The target is a Halobacillus protein containing a replicative helicase inhibitor G39P N-terminal domain, and the sequence used here may be only one domain of it.

Target sequence: MKYDEAVEVLETMEELFNGKFKITKRKLDVFVPELERMAFIPVMEKLFDYAVVHPFPPTLSDIAVYEPKPNDHLEKMRQWDEEAAKVPEETKRLFEEKFNELLRKVSK

The site is mostly helical. It combines an acidic stretch (Asp4, Glu5, Glu8, Glu11, Glu14, Glu15), a hydrophobic patch (Phe40, Ile41, Met44, Phe48), and the C-terminal helix and tail. The binder is a nanobody, numbered sequentially along its chain.

Starting design: QVQLQESGGGLVQPGGSLRLSCAASGSISGRTFMGWYRQAPGKQREPVAISFSRGVTSYAEPVKGRFTISRDNAQNKVYLQMNSLKPEDTAVYYCWLFILAQRTDSWGQGTQVTVSS

Folding the sequences together gives this model.
């Protein structure tokens, strides 16, 4: 993810866990480089899924979704493509709708 | 309570443009997400564009490169610039707000967008 997206993840975490997570320069210096190796929307989805049931902030490992290496990605896509070939094009929309559904689960 | 009011919908020819506006009023504190959803006749409501609290944006695939979301945090407004409109963009467009600290969402009443010859 881009720098602005990484900061968005951290600011979202600060708001969701108000009083229990505070953004500092040191946290930005440590967390942002690792977040920049991750995928923005999947990490946001894991963050909101985590927040439904946990009152305390996650670690980065709790929400991490890394961009796969090209070779690892191709092999995983080949296996998932067998599963996805049984799933219609509309299932790809479910990831965006899943984010909206997770936001509603967090909503009181 | 938060109230959302959409405007800027209407009838337009294919290839045309519209700009939707949404004003949020009421008790809003802390960081928010704002965005646009749409519902075509006989279909489920679907996300179109989301502006996250820093102005980071996400778009549905069918609208990428044609639609642009923007927001004015000082006035609690969100906009959707819709260019190169197609008949399949015909829907009721809903403004949406999510208040992160309260974990609450709000919806507008919707504005009709019709793309037809």
């Amino acid at each position: 993810m881009k720098y602005d997206e990484a900061v968005e993840v951290l600011e979202t975490m600060e708001e969701l866990f108000n009083g229990k997570f505070k953004i500092t320069k040191r946290k930005l210096d440590v967390f942002v480089p690792e977040l920049e190796r991750m995928a923005f929307i999947p990490v946001m989805e894991k963050l909101f899924d985590y927040a439904v049931v946990h009152p305390f902030p996650p670690t980065l490992s709790d929400i991490a979704v890394y961009e796969p290496k090209p070779n690892d990605h191709l092999e995983k896509m080949r296996q998932w493509d067998e599963e996805a070939a049984k799933v219609p094009e509309e299932t790809k929309r479910l990831f965006e709708e899943k984010f909206n559904e997770l936001l509603r689960k967090v909503s009181k | 309570q938060v109230q959302l009011q959409e405007s800027g919908g209407g009838l337009v020819q294919p290839g045309g443009s519209l700009r939707l506006s949404c004003a949020a009023s009421g008790s809003i504190s802390g960081r928010t997400f704002m965005g646009w959803y749409r519902q075509a006749p006989g279909k489920q409501r679907e996300p179109v564009a989301i502006s996250f609290s820093r102005g980071v944006t996400s778009y549905a695939e069918p609208v990428k490169g044609r639609f642009t979301i923007s927001r004015d945090n000082a006035q609690n407004k969100v906009y959707l610039q819709m260019n190169s409109l197609k008949p399949e963009d015909t829907a009721v467009y809903y403004c949406w707000l999510f208040i992160l600290a309260q974990r609450t969402d709000s919806w507008g009443q919707g504005t009709q967008v019709t793309v037809s010859s």

All structures and outcomes here are computed, not measured in an assay. Each candidate applies one or two swaps to the best design so far, and replaces it only if the modelled interaction gets stronger.

## Candidate 1: position 101

The swap p.Ala101Pro changes a CDR3 residue that only grazes target Glu15. The modelled interaction gets much weaker, and no reliable binding pose emerges. So slight a contact cannot explain this, but proline restricts the backbone and may distort the loop.

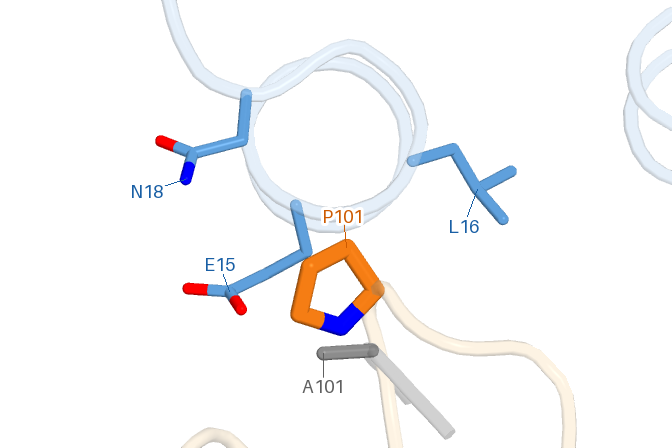
The swap p.Ala101Pro near target Glu15, Leu16 and Asn18, with the old side chain gray, the new one orange and target residues blue. Dashes in these pictures mark polar contacts in a single prediction; the description keeps to bonds found in a majority of the models.

## Candidate 2: position 103

In CDR3, p.Arg103Asn replaces an arginine that hydrogen-bonds to the backbone of target Leu16 and Ala51 and also holds the target's tail. The result is a far weaker modelled interaction, with no dependable pose. Asparagine is probably too short to span these sites.

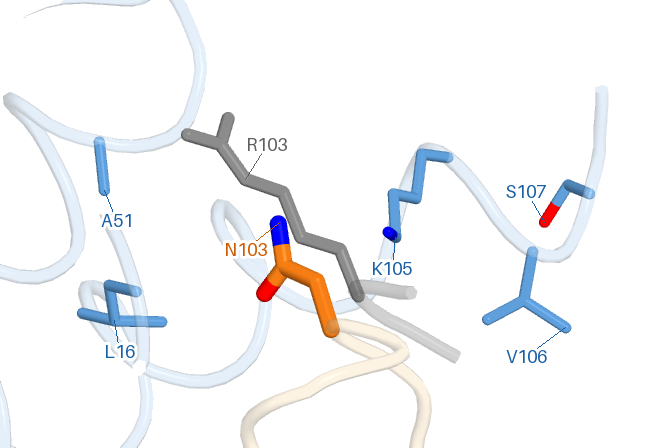
The swap p.Arg103Asn with target Leu16, Ala51, Val106 and Ser107.

## Candidate 3: position 31

Arg31 in the binder's CDR1 forms a salt bridge with target Glu11 and a backbone hydrogen bond to Glu15. With p.Arg31Tyr, the modelled interaction weakens. Tyrosine still rests against both glutamates but makes neither bond, suggesting that contact without positive charge is not enough.

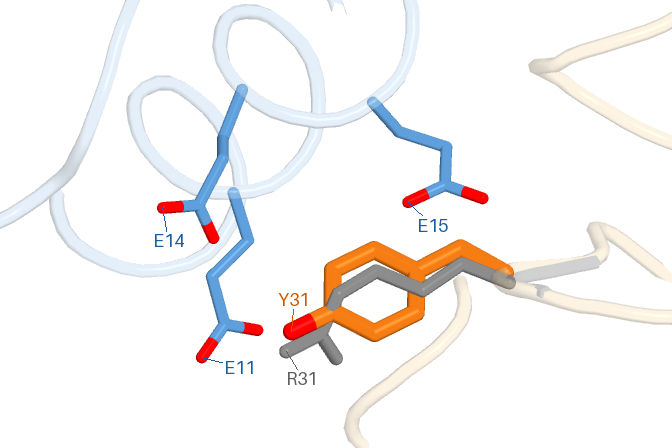
The swap p.Arg31Tyr with target Glu11, Glu14 and Glu15.

## Candidate 4: position 100

The swap p.Leu100Ile alters a CDR3 leucine lying against target Thr12 and Glu15. The modelled interaction gets stronger, and this becomes the best design so far. Isoleucine keeps Glu15 and trades Thr12 for Leu16, probably a better partner for a hydrophobic side chain.

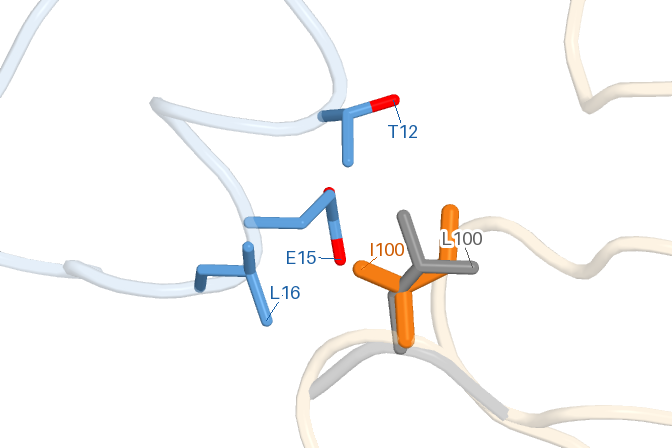
The swap p.Leu100Ile with target Thr12, Glu15 and Leu16.

## Candidate 5: position 31

Now p.Arg31Tyr is tried alongside Ile100, where the arginine still pairs with target Glu11 and touches Glu15. Again the modelled interaction is weaker. The binder shifts and tyrosine touches only Glu15, so the lost salt bridge is again the likely cause.

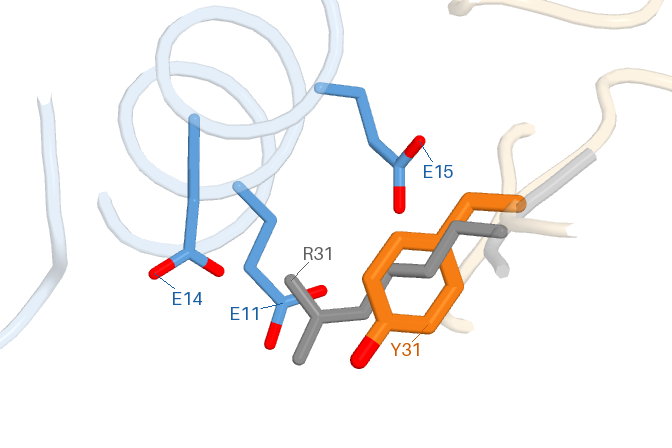
The swap p.Arg31Tyr in the Ile100 design, with target Glu11, Glu14 and Glu15.

## Candidate 6: positions 55 and 100

This candidate combines p.Gly55Lys in CDR2 with p.Ile100Lys. The glycine scarcely reaches target Glu8, while the isoleucine sits against Glu15 and Leu16. Together they greatly weaken the modelled interaction.

Lys55 finds no lasting partner. Lys100 forms a salt bridge with target Glu15 but gives up Leu16, and binder Arg31 loses both its glutamates as the pose moves. Either swap could be responsible.

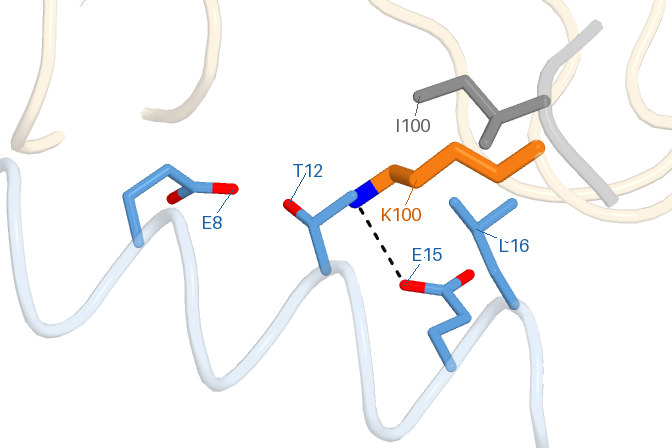
The swap p.Ile100Lys with target Glu8, Thr12, Glu15 and Leu16.

## Candidate 7: positions 53 and 101

Here p.Ser53Lys accompanies p.Ala101Tyr. The CDR2 serine hydrogen-bonds to target Glu8 through both backbone and side chain, and the alanine brushes Glu15. The modelled interaction becomes far weaker, leaving the binder without a reliable placement. Both new residues are larger and may crowd the interface, but their effects cannot be separated.

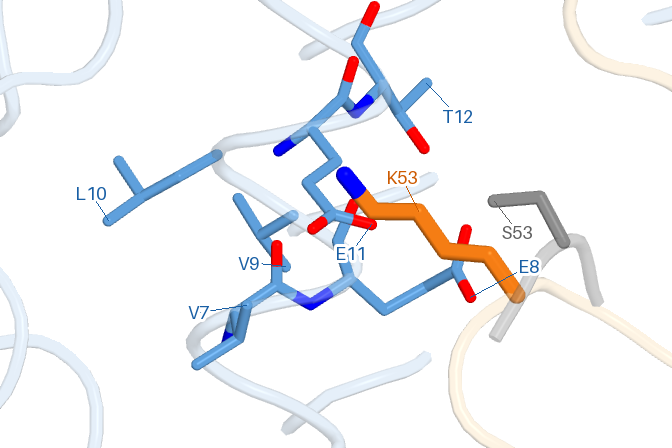
The swap p.Ser53Lys, laid onto the earlier design's pose, with target Val7, Glu8, Glu11 and Thr12.

## Candidate 8: position 50

In CDR2, p.Ile50Phe enlarges a residue nestled against target Phe99. A much weaker modelled interaction follows. The new ring meets target Ile41 instead, and the displaced binder loses the salt bridge from its Arg31 to Glu11, though it gains one to Glu15. The ring may be too bulky for the original fit.

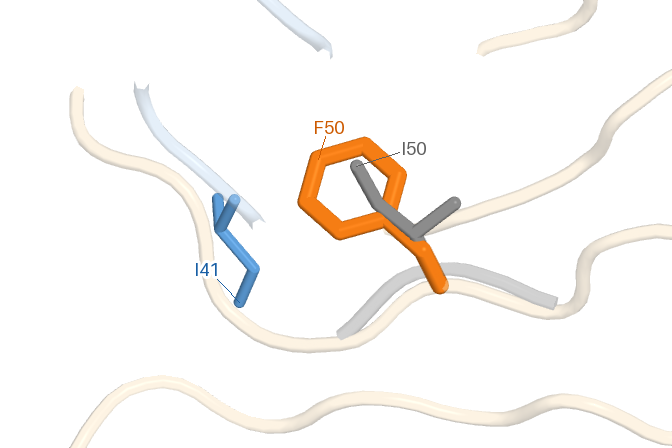
The swap p.Ile50Phe beside target Ile41, with the old binder laid onto the new pose.

## Candidate 9: position 56

Binder Val56 in CDR2 touches target Asp4, Glu5 and Phe40. After p.Val56Arg, the modelled interaction is far weaker and the pose is uncertain. Despite the acidic neighbours, this spot probably suits a compact hydrophobic group next to Phe40.

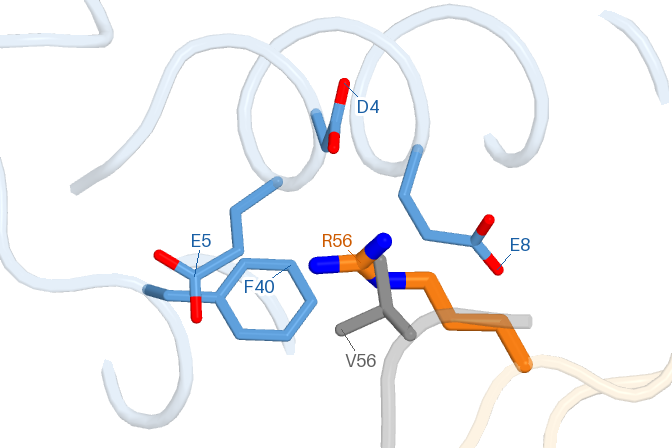
The swap p.Val56Arg with target Asp4, Glu5, Glu8 and Phe40.

## Candidate 10: position 52

The swap p.Phe52Trp expands a CDR2 ring surrounded by target Glu8, Phe40, Ile41, Met44 and Phe99. This weakens the modelled interaction. Tryptophan reaches Phe48 but loses Ile41 and Phe99, and the pose shifts, pulling binder Arg31 off Glu11. The pocket appears closely matched to phenylalanine.

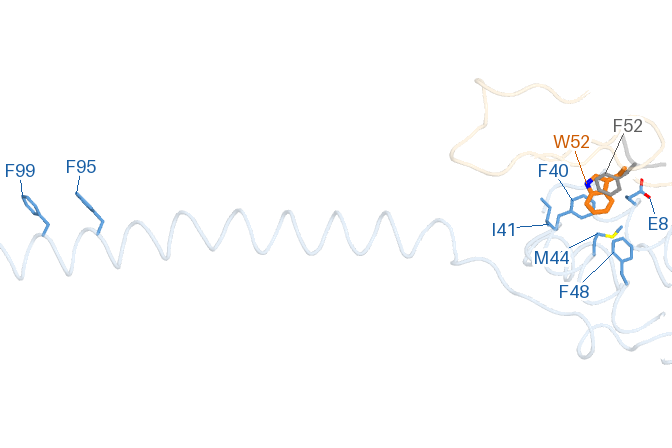
The swap p.Phe52Trp with target Glu8, Phe40, Ile41, Met44, Phe48 and Phe99.

## Candidate 11: position 33

In CDR1, p.Phe33Trp replaces a ring in contact with target Met44, Phe48 and Leu103. The modelled interaction gets weaker. Tryptophan hydrogen-bonds to Glu8 and exchanges Leu103 for Val106, while binder Tyr37 loses target Asn100 and binder Phe52 loses Ile41. Disturbing its neighbours may cost more than the new bond returns.

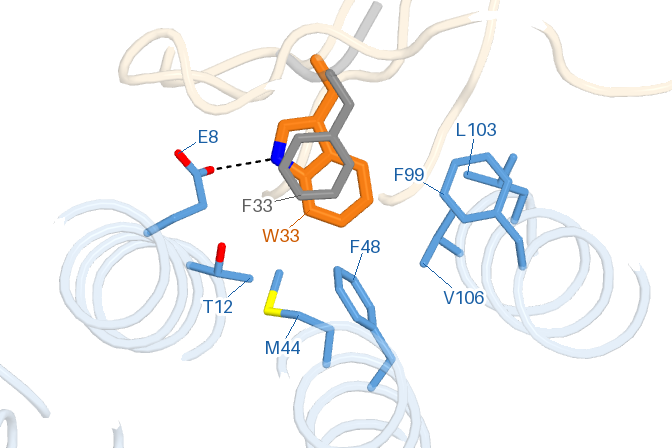
The swap p.Phe33Trp with target Glu8, Met44, Phe48, Leu103 and Val106.

## Candidate 12: positions 53 and 58

Two CDR2 swaps come together, p.Ser53Asn and p.Ser58Ala. Ser53 hydrogen-bonds to target Glu8, and Ser58 only skims Ile41. The pair strengthens the modelled interaction, and both swaps are carried forward.

Asn53 keeps just the backbone bond to Glu8, while Ala58 settles against target Val106. In the shifted pose, binder Arg31 adds a salt bridge to Glu15 and a hydrogen bond to the Glu11 backbone, and binder Tyr37 and Pro47 leave target Asn100. The new seating may explain the gain, but neither swap can be credited alone.

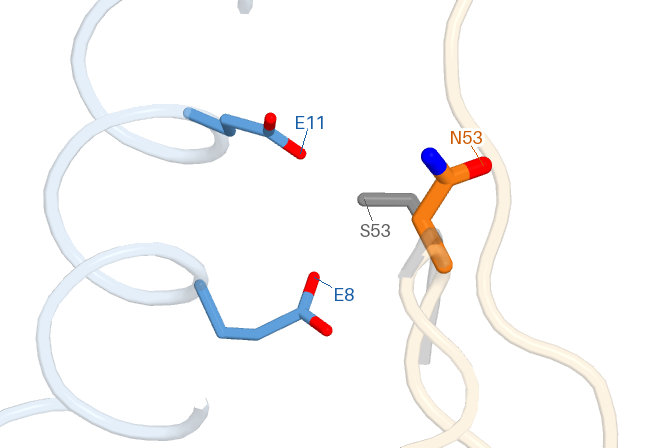
The swap p.Ser53Asn with target Glu8 and Glu11.

## Candidate 13: position 52

The swap p.Phe52Ile removes the ring that contacts target Glu8, Phe40, Ile41 and Met44. The modelled interaction weakens sharply, and no convincing pose remains. Isoleucine is hydrophobic too, but probably cannot fill the space of a flat ring.

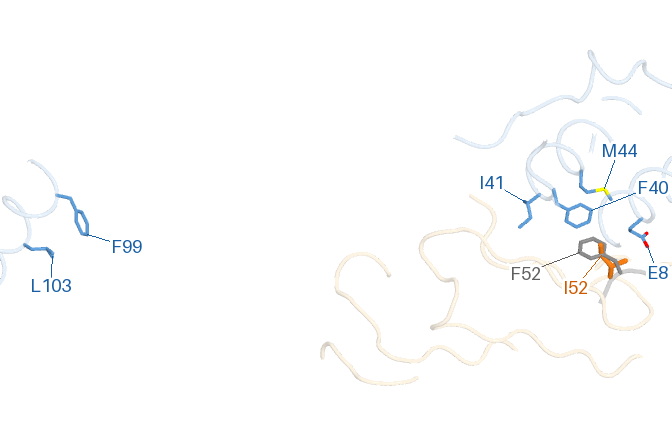
The swap p.Phe52Ile with target Glu8, Phe40, Ile41 and Met44.

## Candidate 14: positions 52 and 105

Next, p.Phe52Leu changes the same ring, alongside p.Asp105Thr at a CDR3 position with no persistent target contact. The modelled interaction comes out much weaker. The pose moves, Leu52 retains only target Glu8, and Thr105 also lacks a steady partner. Given the isoleucine result, losing the ring is the likelier cause, though the second swap may contribute.

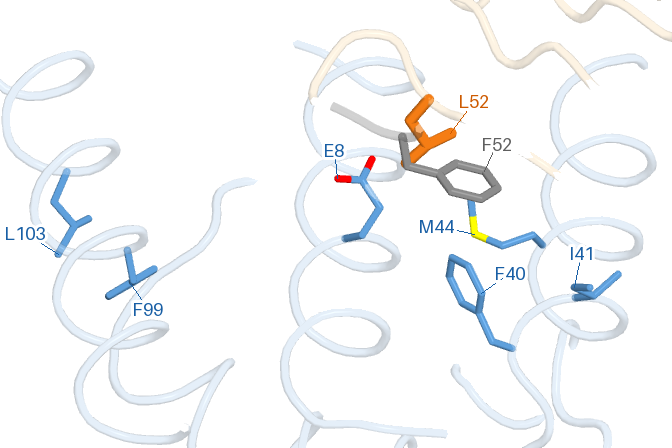
The swap p.Phe52Leu with target Glu8, Phe40, Ile41 and Met44.

## Candidate 15: position 56

With p.Val56Ile, the valine beside target Asp4, Glu5 and Phe40 gains one carbon. The modelled interaction grows stronger, making this the best design so far. Isoleucine keeps Glu5 and Phe40 and touches Glu8 in place of Asp4, while binder Ala58 adds target Ser107. The extra carbon probably fills the space more snugly.

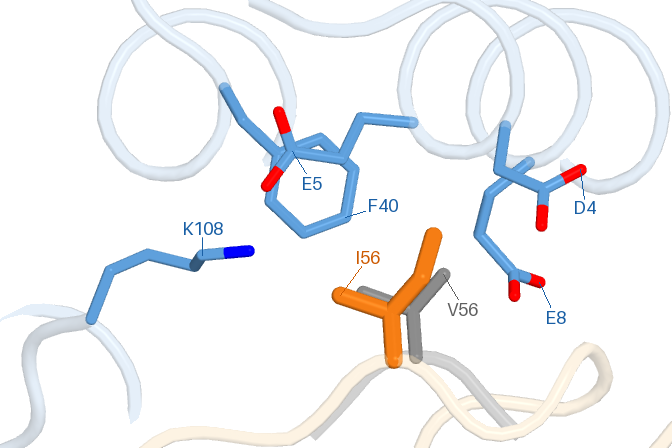
The swap p.Val56Ile with target Asp4, Glu5, Glu8 and Phe40.

## Candidate 16: position 100

The swap p.Ile100Asn puts a polar group where isoleucine meets target Glu15 and Leu16. It leaves the modelled interaction far weaker. Asparagine keeps both contacts and adds a hydrogen bond to Glu15, but the binder moves and its Arg31 loses salt bridges to Glu11 and Glu14. Hydrophobic packing here seems to help hold the pose.

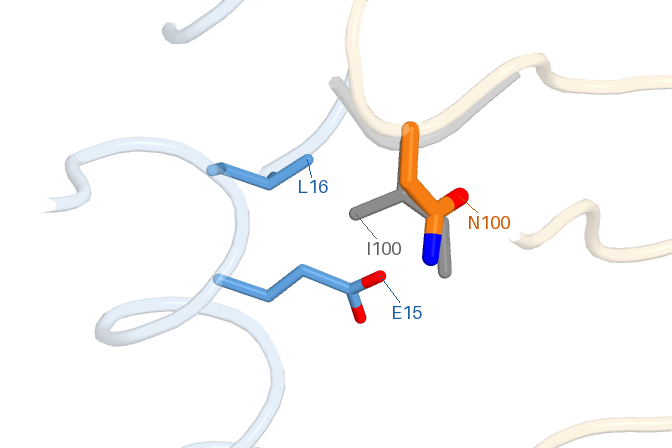
The swap p.Ile100Asn with target Glu15 and Leu16, the old binder laid onto the new pose.

## Candidate 17: position 54

Binder Arg54 in CDR2 forms salt bridges with target Asp4 and Glu11 and lies along Val7 and Glu8. With p.Arg54Phe, the modelled interaction gets much weaker. The ring hardly reaches Glu8 and Glu11, and the shifted binder also loses the Arg31 bridges to Glu11 and Glu14. The arginine's charge probably anchors this edge.

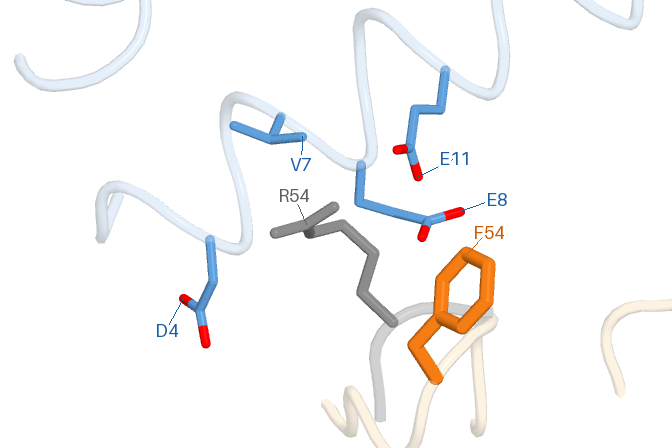
The swap p.Arg54Phe with target Asp4, Val7, Glu8 and Glu11.

## Candidate 18: position 56

The swap p.Ile56Ser shrinks the residue resting on target Glu5, Glu8 and Phe40. The modelled interaction is greatly weakened, with no trustworthy pose. Small, polar serine presumably cannot supply the packing that valine and isoleucine do.

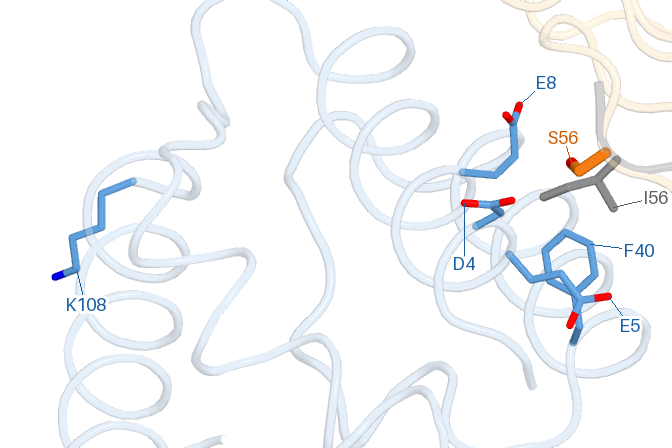
The swap p.Ile56Ser with target Glu5, Glu8 and Phe40.

## The best design overall

Candidate 15 is the best overall, carrying p.Ser53Asn, p.Val56Ile, p.Ser58Ala and p.Leu100Ile. Its interface is confidently predicted, and its modelled interaction is far stronger than the starting design's.

Final design: QVQLQESGGGLVQPGGSLRLSCAASGSISGRTFMGWYRQAPGKQREPVAISFNRGITAYAEPVKGRFTISRDNAQNKVYLQMNSLKPEDTAVYYCWLFIIAQRTDSWGQGTQVTVSS

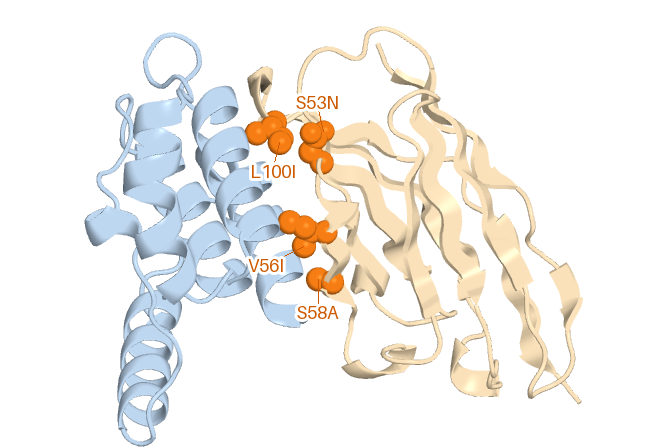
The whole final complex, with the target pale blue, the binder pale orange and the side chains that differ from the start as orange spheres.

## What this target wants

Along the target's acidic helix, the predictions favor arginine at binder positions 31 and 54, which between them pair with Asp4, Glu11, Glu14 and Glu15. They also favor a long arginine at 103, reaching the backbone of target Leu16 and Ala51.

On the hydrophobic surface, they favor phenylalanine at binder positions 33 and 52, against target Met44 and its neighbours. Isoleucine is preferred at 50 beside target Phe99, at 56 beside Phe40 and at 100 beside Leu16. Asn53 and Ala58 are supported only as a pair.

The predictions disfavor larger rings at binder positions 33, 50 and 52, loss of the ring at 52, aromatics in place of Arg31 or Arg54, and proline at 101. They also argue against polar or charged side chains at 56 and 100: even beside acidic target residues, a new hydrogen bond or salt bridge may not repay the loss of a close hydrophobic fit.